Scientist: I want to understand what makes a minibinder better against a TIGR01841 family phasin from Phyllobacteriaceae. The sequence may be only one domain of the protein.
Target: MMQSFEDTNKLGKEYMDSGLTSAAALSKGFQAIAVETTEFSKKSFETATAAVEKLVAAKSLDTAIEVQSDYAKQAYEAFVAEATKLSDLYADLVKDAYKPFESVVSKTV
The starting binder has 89 residues.
Starting design: SKKYLEKAYKLNKKMYKKDTELIEENFPDSEIKKALFAQLNQFAKQADEVYAKEKAKENEDELEELFAAFFLIFARALFLFVLKILINN
How does it sit on the target?

Colleague: It uses two of its helices, helix 1 and helix 3. In the model, Y4, A8, L66, A69, F70 and I73 of the binder gather around the target's F45. Further along, L11 and M15 reach the target's V52, with L11 also touching T49 and E53. L80, F81, K84 and I85 cover the far end, around the target's L55, A64 and L61. Two salt bridges frame this largely nonpolar strip: binder K14 with target E53, and binder E62 with target K42. The structures and the binding outcomes alike are computed from predicted interfaces, and nothing here has been measured.

Scientist: Take A69S first. It puts a small polar residue in place of a small nonpolar one on helix 3. How does that mutant do?

Colleague: It scores level with the starting design, so the start remains the best design so far. A69 rests against the target's F45, and S69 does the same. The one listed loss is elsewhere, where I85 no longer touches the target's L61. The two side chains are close in size, which probably explains why so little changes.

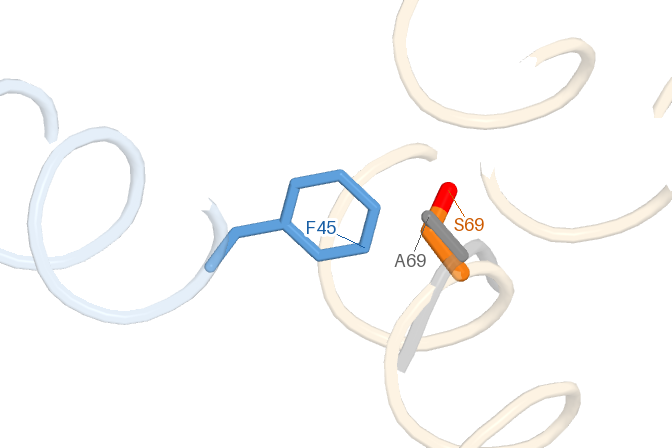
Close-up of A69S, with the old side chain in gray, the new one in orange and the target's F45 in blue. These views use one predicted model apiece and draw its polar contacts as dashes; the discussion ignores those that don't recur across predictions.

Scientist: Now a double mutant, L11M with L80H. One mutation swaps nonpolar for nonpolar on helix 1, and the other puts a histidine on helix 3. What is the result?

Colleague: A large predicted loss, so neither mutation is kept. L11 touches the target's T49, V52 and E53, while L80 lies on L55 and V56. The model can't place M11 or H80 with confidence, so there are no new contacts to read. Histidine is more polar than leucine and may suit the nonpolar L55 and V56 poorly, but the pair doesn't show which mutation does the harm.

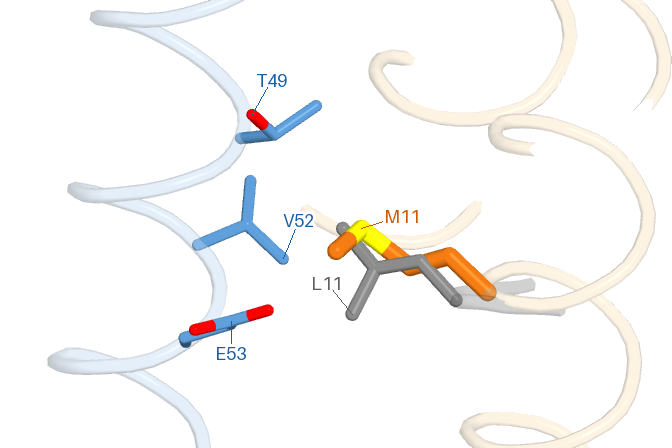
Close-up of L11M, with the target's T49, V52 and E53.

Scientist: What about two tryptophans together, A77W and N88W, both on helix 3?

Colleague: This mutant is computed to be favorable, and it becomes the best design so far, with both tryptophans carried forward. A77 is only marginally in contact with the target's V52 and L55. W77 reaches A48, A51, V52 and Y71 and adds an H-bond to Q68. N88 just grazes L61, whereas W88 covers K59, S60 and L61. Some contacts go, including K14 with V56 and K84's packing on L55, though K84 gains H-bonds to the backbone of L55 and V56. Large aromatic side chains probably fill space that the smaller ones leave open, but the two mutations aren't tested apart.

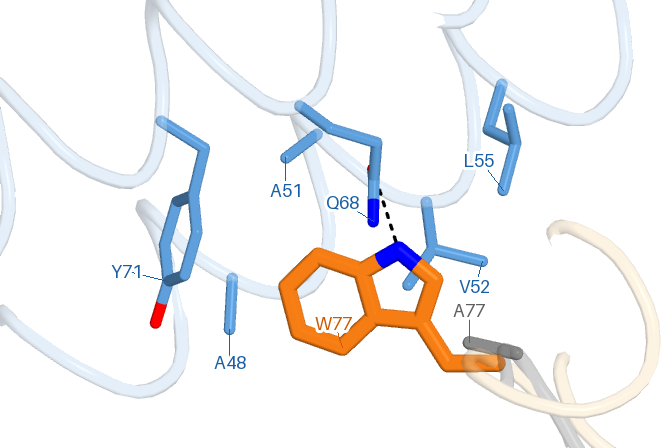
Close-up of A77W, with the target's A48, A51, V52, L55, Q68 and Y71.

Scientist: On that new background, L63E places a negative charge on helix 3. Does it help?

Colleague: No, it is disfavored by the calculation, and the double-tryptophan design stays in front. L63 sits on the target's T38. E63 keeps that contact and even adds H-bonds to T38, both to its side chain and to its backbone. Away from the mutation, K18 loses its contact with V56. More H-bonds don't mean a better score here, perhaps because giving up a nonpolar side chain for a charged one costs more than they return.

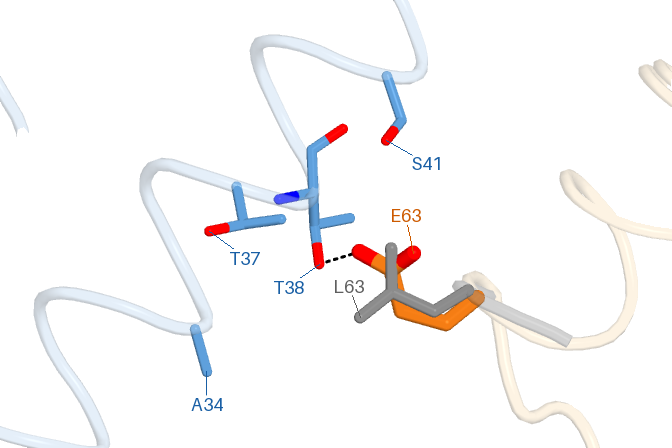
Close-up of L63E, with the target's A34, T37, T38 and S41.

Scientist: Next, K7R and A8R together, two neighbors on helix 1. One keeps its charge, and the other goes from very small to long and charged. How do they fare?

Colleague: The mutant scores far below the best design so far, and both mutations are dropped. K7 and A8 each touch the target's F45, and neither arginine is placed reliably in the model. A long, charged side chain at position 8 may be too big for the space beside F45, but this pair alone can't separate the two effects.

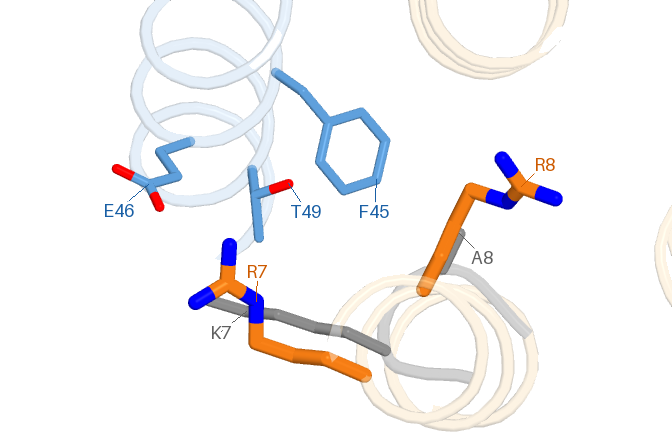
Close-up of K7R and A8R, with the target's F45, E46 and T49.

Scientist: Then K18N with E62L. One shortens a charged residue on helix 1, and the other replaces a charged residue on helix 3 with a nonpolar one.

Colleague: That is another large predicted loss, and the best design so far is unchanged. E62 forms a salt bridge with the target's K42. L62 can't, and it touches T38 instead. K18 lies against V56, which N18 scarcely reaches. W77 picks up a contact with Q68, while L11 loses E53. The lost charge pairing is a likely contributor, though K18N may share the blame.

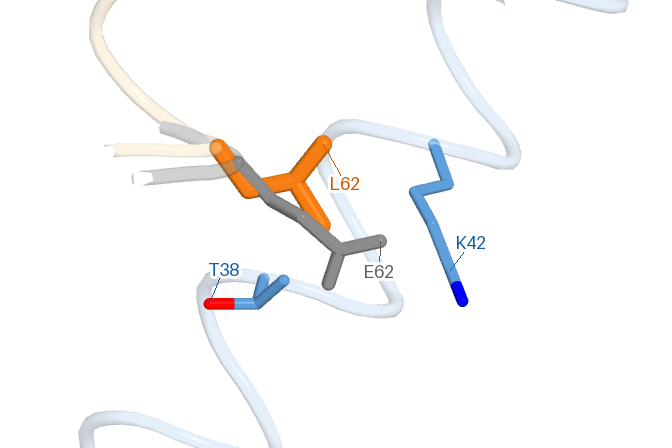
Close-up of E62L, with the target's T38 and K42.

Scientist: F70M is a single mutation on helix 3, an aromatic side chain for a flexible nonpolar one. Does the score move?

Colleague: It moves down, a plain predicted loss, so F70 stays for now. F70 touches the target's S44 and F45. M70 holds on to F45, drops S44 and gains A48, and W77 adds a contact with Q68. The tally of contacts doesn't account for the loss. Losing an aromatic partner for F45 is one possible reason.

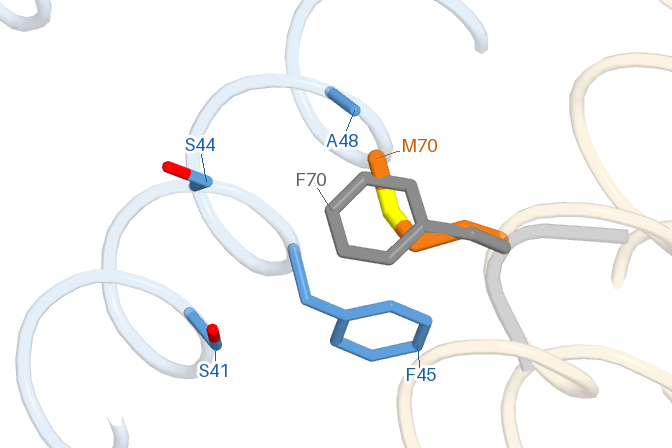
Close-up of F70M, with the target's S41, S44, F45 and A48.

Scientist: Position 8 comes up again, this time alone. A8Y sets a large aromatic residue on helix 1. What does the calculation say?

Colleague: It is strongly disfavored, and A8 is retained. The alanine touches the target's F45, but the model offers no trustworthy position for Y8. Since this is a single mutation, the loss belongs to position 8 itself. Size is the likely problem, with too little room for a bulky side chain near F45, and that would also fit the result for the mutant carrying A8R.

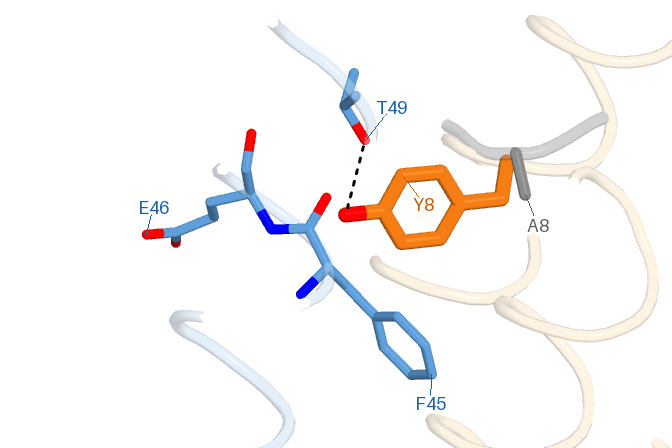
Close-up of A8Y, with the target's F45, E46 and T49.

Scientist: And E62R with L63K? Two adjacent positions on helix 3 both become positive.

Colleague: The predicted loss is large, and neither mutation is kept. E62 pairs with the target's K42 and L63 touches T38, but neither replacement can be located with any certainty. R62 would bring a positive charge toward a positive K42, so repulsion is a reasonable inference. How much L63K adds to the loss is unknown.

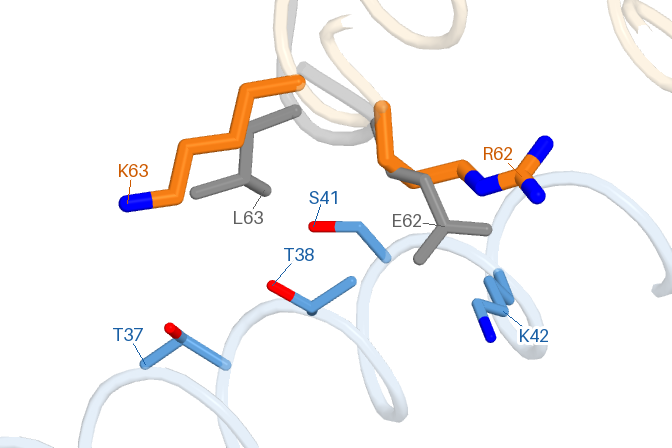
Close-up of E62R and L63K, with the target's T37, T38, S41 and K42.

Scientist: L11S makes a single position on helix 1 smaller and polar. Can the interface tolerate it?

Colleague: Not according to the prediction, which puts this mutant far below the best design so far. L11 contacts the target's T49, V52 and E53. S11 has no dependable placement, so its contacts can't be compared. Serine is both smaller and more polar than leucine, and it probably fails to replace the nonpolar cover over V52.

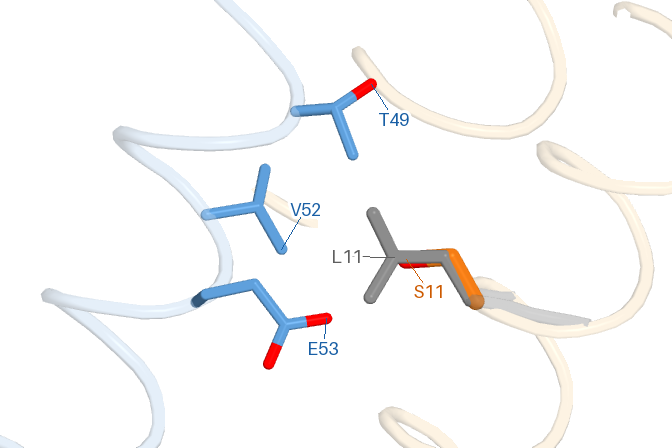
Close-up of L11S, with the target's T49, V52 and E53.

Scientist: K7Q and I73Q put a glutamine on each of the two helices. What happens with that mutant?

Colleague: It is computed to be very unfavorable, and the best design so far holds. K7 touches the target's F45. I73 is only loosely in contact with F45, A48, T49 and V52. Neither glutamine is confidently positioned. A polar side chain at 73, facing a mostly nonpolar patch, may be part of the trouble, but the two mutations come as a pair and can't be told apart.

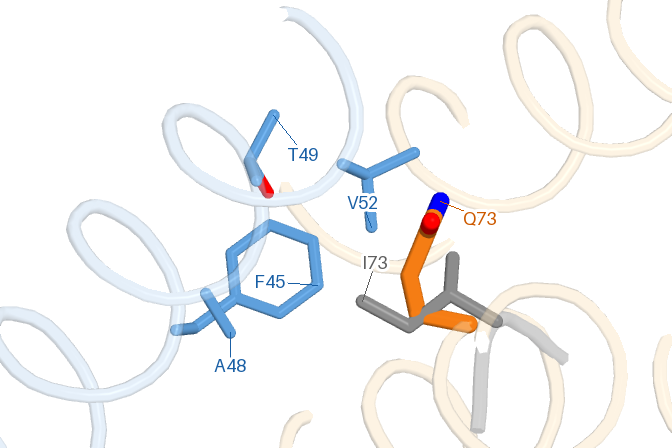
Close-up of I73Q, with the target's F45, A48, T49 and V52.

Scientist: K14Y and L66D change a charged residue on helix 1 and a nonpolar one on helix 3. Where does that land?

Colleague: Far below the best design so far, so both mutations are discarded. K14 makes the salt bridge with the target's E53, and L66 covers S41, K42 and F45. Neither new side chain has a clear place in the model. Tyrosine can't keep the charge pairing with E53, and aspartate brings a charge up against F45. Either could hurt, and the pair doesn't say which matters more.

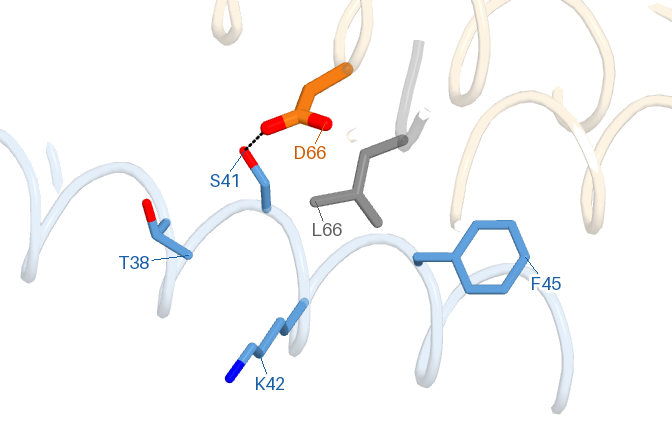
Close-up of L66D, with the target's T38, S41, K42 and F45.

Scientist: E62Q with F70K removes one charge from helix 3 and adds another. Is that any better?

Colleague: No, this mutant carries a large predicted loss as well. Q62 gives up the salt bridge with the target's K42 and touches T38. K70 still reaches S44 and F45, adds S41 and forms an H-bond to S44. Meanwhile W77 loses A48 and A51, although it gains Q68, and I73 gains T49. The missing charge pair at 62 probably matters, and the new contacts at 70 don't make up the difference.

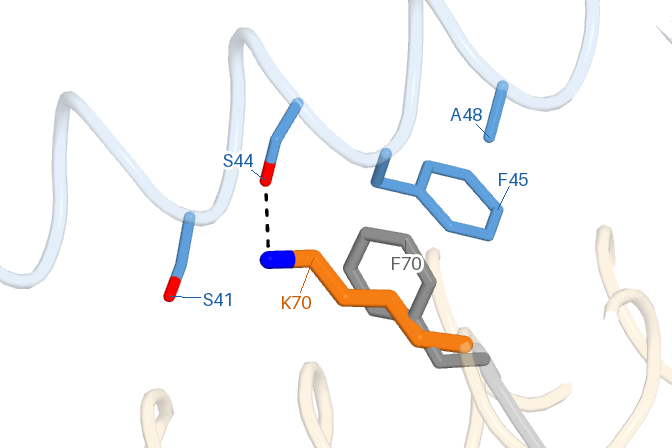
Close-up of F70K, with the target's S41, S44, F45 and A48.

Scientist: K14M isolates position 14 on helix 1, with a nonpolar side chain in place of the lysine. What does it do?

Colleague: It scores below the best design so far, a plain loss rather than a large one. K14 has its salt bridge with the target's E53. M14 trades that for contact with V56, and L11 loses V52. With only this mutation in play, the likely reading is that the charge pairing is worth more than the added nonpolar contact.

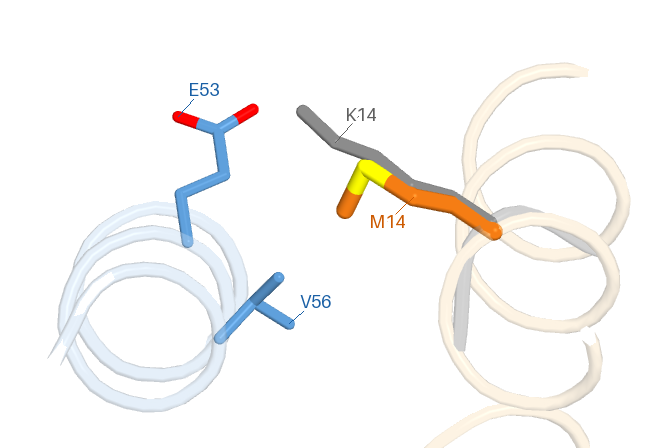
Close-up of K14M, with the target's E53 and V56.

Scientist: K84R keeps the positive charge near the end of helix 3. Does that small change register?

Colleague: Yes, it is favored by the calculation, and R84 joins the two tryptophans in the best design so far. K84 makes H-bonds to the backbone of the target's L55, V56 and A58. R84 keeps only the one to L55, but it also packs against that residue. F81 regains I65, and L80 loses V56. The contacts don't clearly explain the gain, since H-bonds are lost. Arginine's larger side chain may simply cover L55 better.

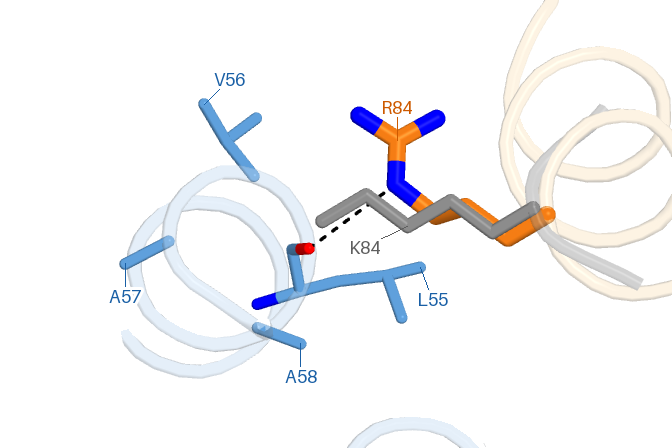
Close-up of K84R, with the target's L55, V56, A57 and A58.

Scientist: F70M returns, now paired with F81M and on the background with R84. Two aromatic residues on helix 3 become methionines. What is the outcome?

Colleague: A predicted gain, and both methionines are carried forward. M70 touches the target's S44 and F45, just as F70 does. M81 keeps L55, A64 and Q68 but gives up I65. Around them, M15 gains V56, E62 packs on K42 and I73 gains T49, while R84 loses its packing on L55. Methionine is flexible, which may let neighboring side chains settle closer. F70M alone scores lower on the earlier background, so the gain may come from F81M, from the pairing or from the changed background.

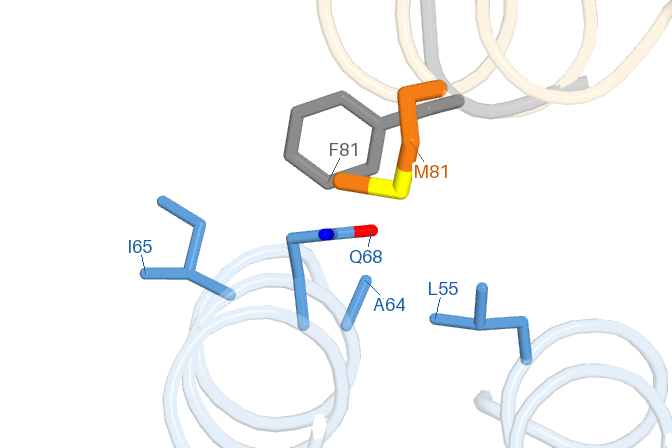
Close-up of F81M, with the target's L55, A64, I65 and Q68.

Scientist: L11A shortens position 11 but keeps it nonpolar. How does it compare?

Colleague: It is computed to be unfavorable, and L11 stays. The leucine covers the target's T49, V52 and E53, while A11 only skims E53. Other contacts slip too: K14 with V56, I73 with T49 and W77 with A48. Alanine is nonpolar but small, so lost size is the likely cause.

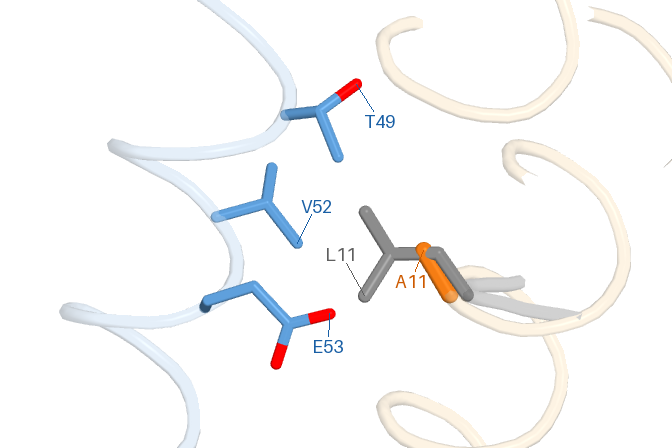
Close-up of L11A, with the target's T49, V52 and E53.

Scientist: So which design stands at the end, and how does it compare with the start?

Colleague: The best overall is the mutant carrying F70M, A77W, F81M, K84R and N88W, and it scores far above the starting design. Its interface is modelled with confidence.
Final design: SKKYLEKAYKLNKKMYKKDTELIEENFPDSEIKKALFAQLNQFAKQADEVYAKEKAKENEDELEELFAAMFLIFARWLFLMVLRILIWN

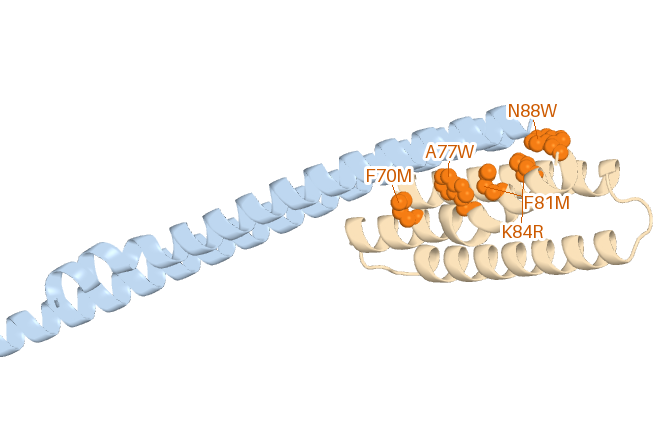
The whole final complex, with the target in pale blue, the binder in pale orange and the side chains that differ from the start as orange spheres.

Scientist: What does this target want from a binder, then?

Colleague: The predictions favor a nonpolar strip held between charge pairs. At the center is the target's F45, which wants close nonpolar cover from positions such as L66 and 70. Position 8 beside it should stay small, since A8Y alone is a large predicted loss, while position 69 accepts either alanine or serine.

Along the target's T49 and V52, position 11 needs a side chain with leucine's reach. Alanine and serine both score lower there, and methionine is unresolved because it is only tried alongside L80H. Near the target's A48, A51 and Y71, and again at K59 to L61, the predictions favor large aromatic residues, W77 and W88, though only as a pair.

The charges matter as well. Position 14 should be positive to meet the target's E53, and K14M alone supports that. Position 62 should be negative to meet K42. Every mutant that loses that charge scores far lower, but each also carries a second mutation, so that lesson is less certain. At 84, arginine is favored over lysine.

What to avoid is a charge at 63, where glutamate alone is unfavorable even with its extra H-bonds. Polar replacements at 66, 73 and 80 look risky too, though they are only seen in pairs. Methionine at 70 and 81 is favored together on the later background, and that shouldn't be read as a rule for either position alone.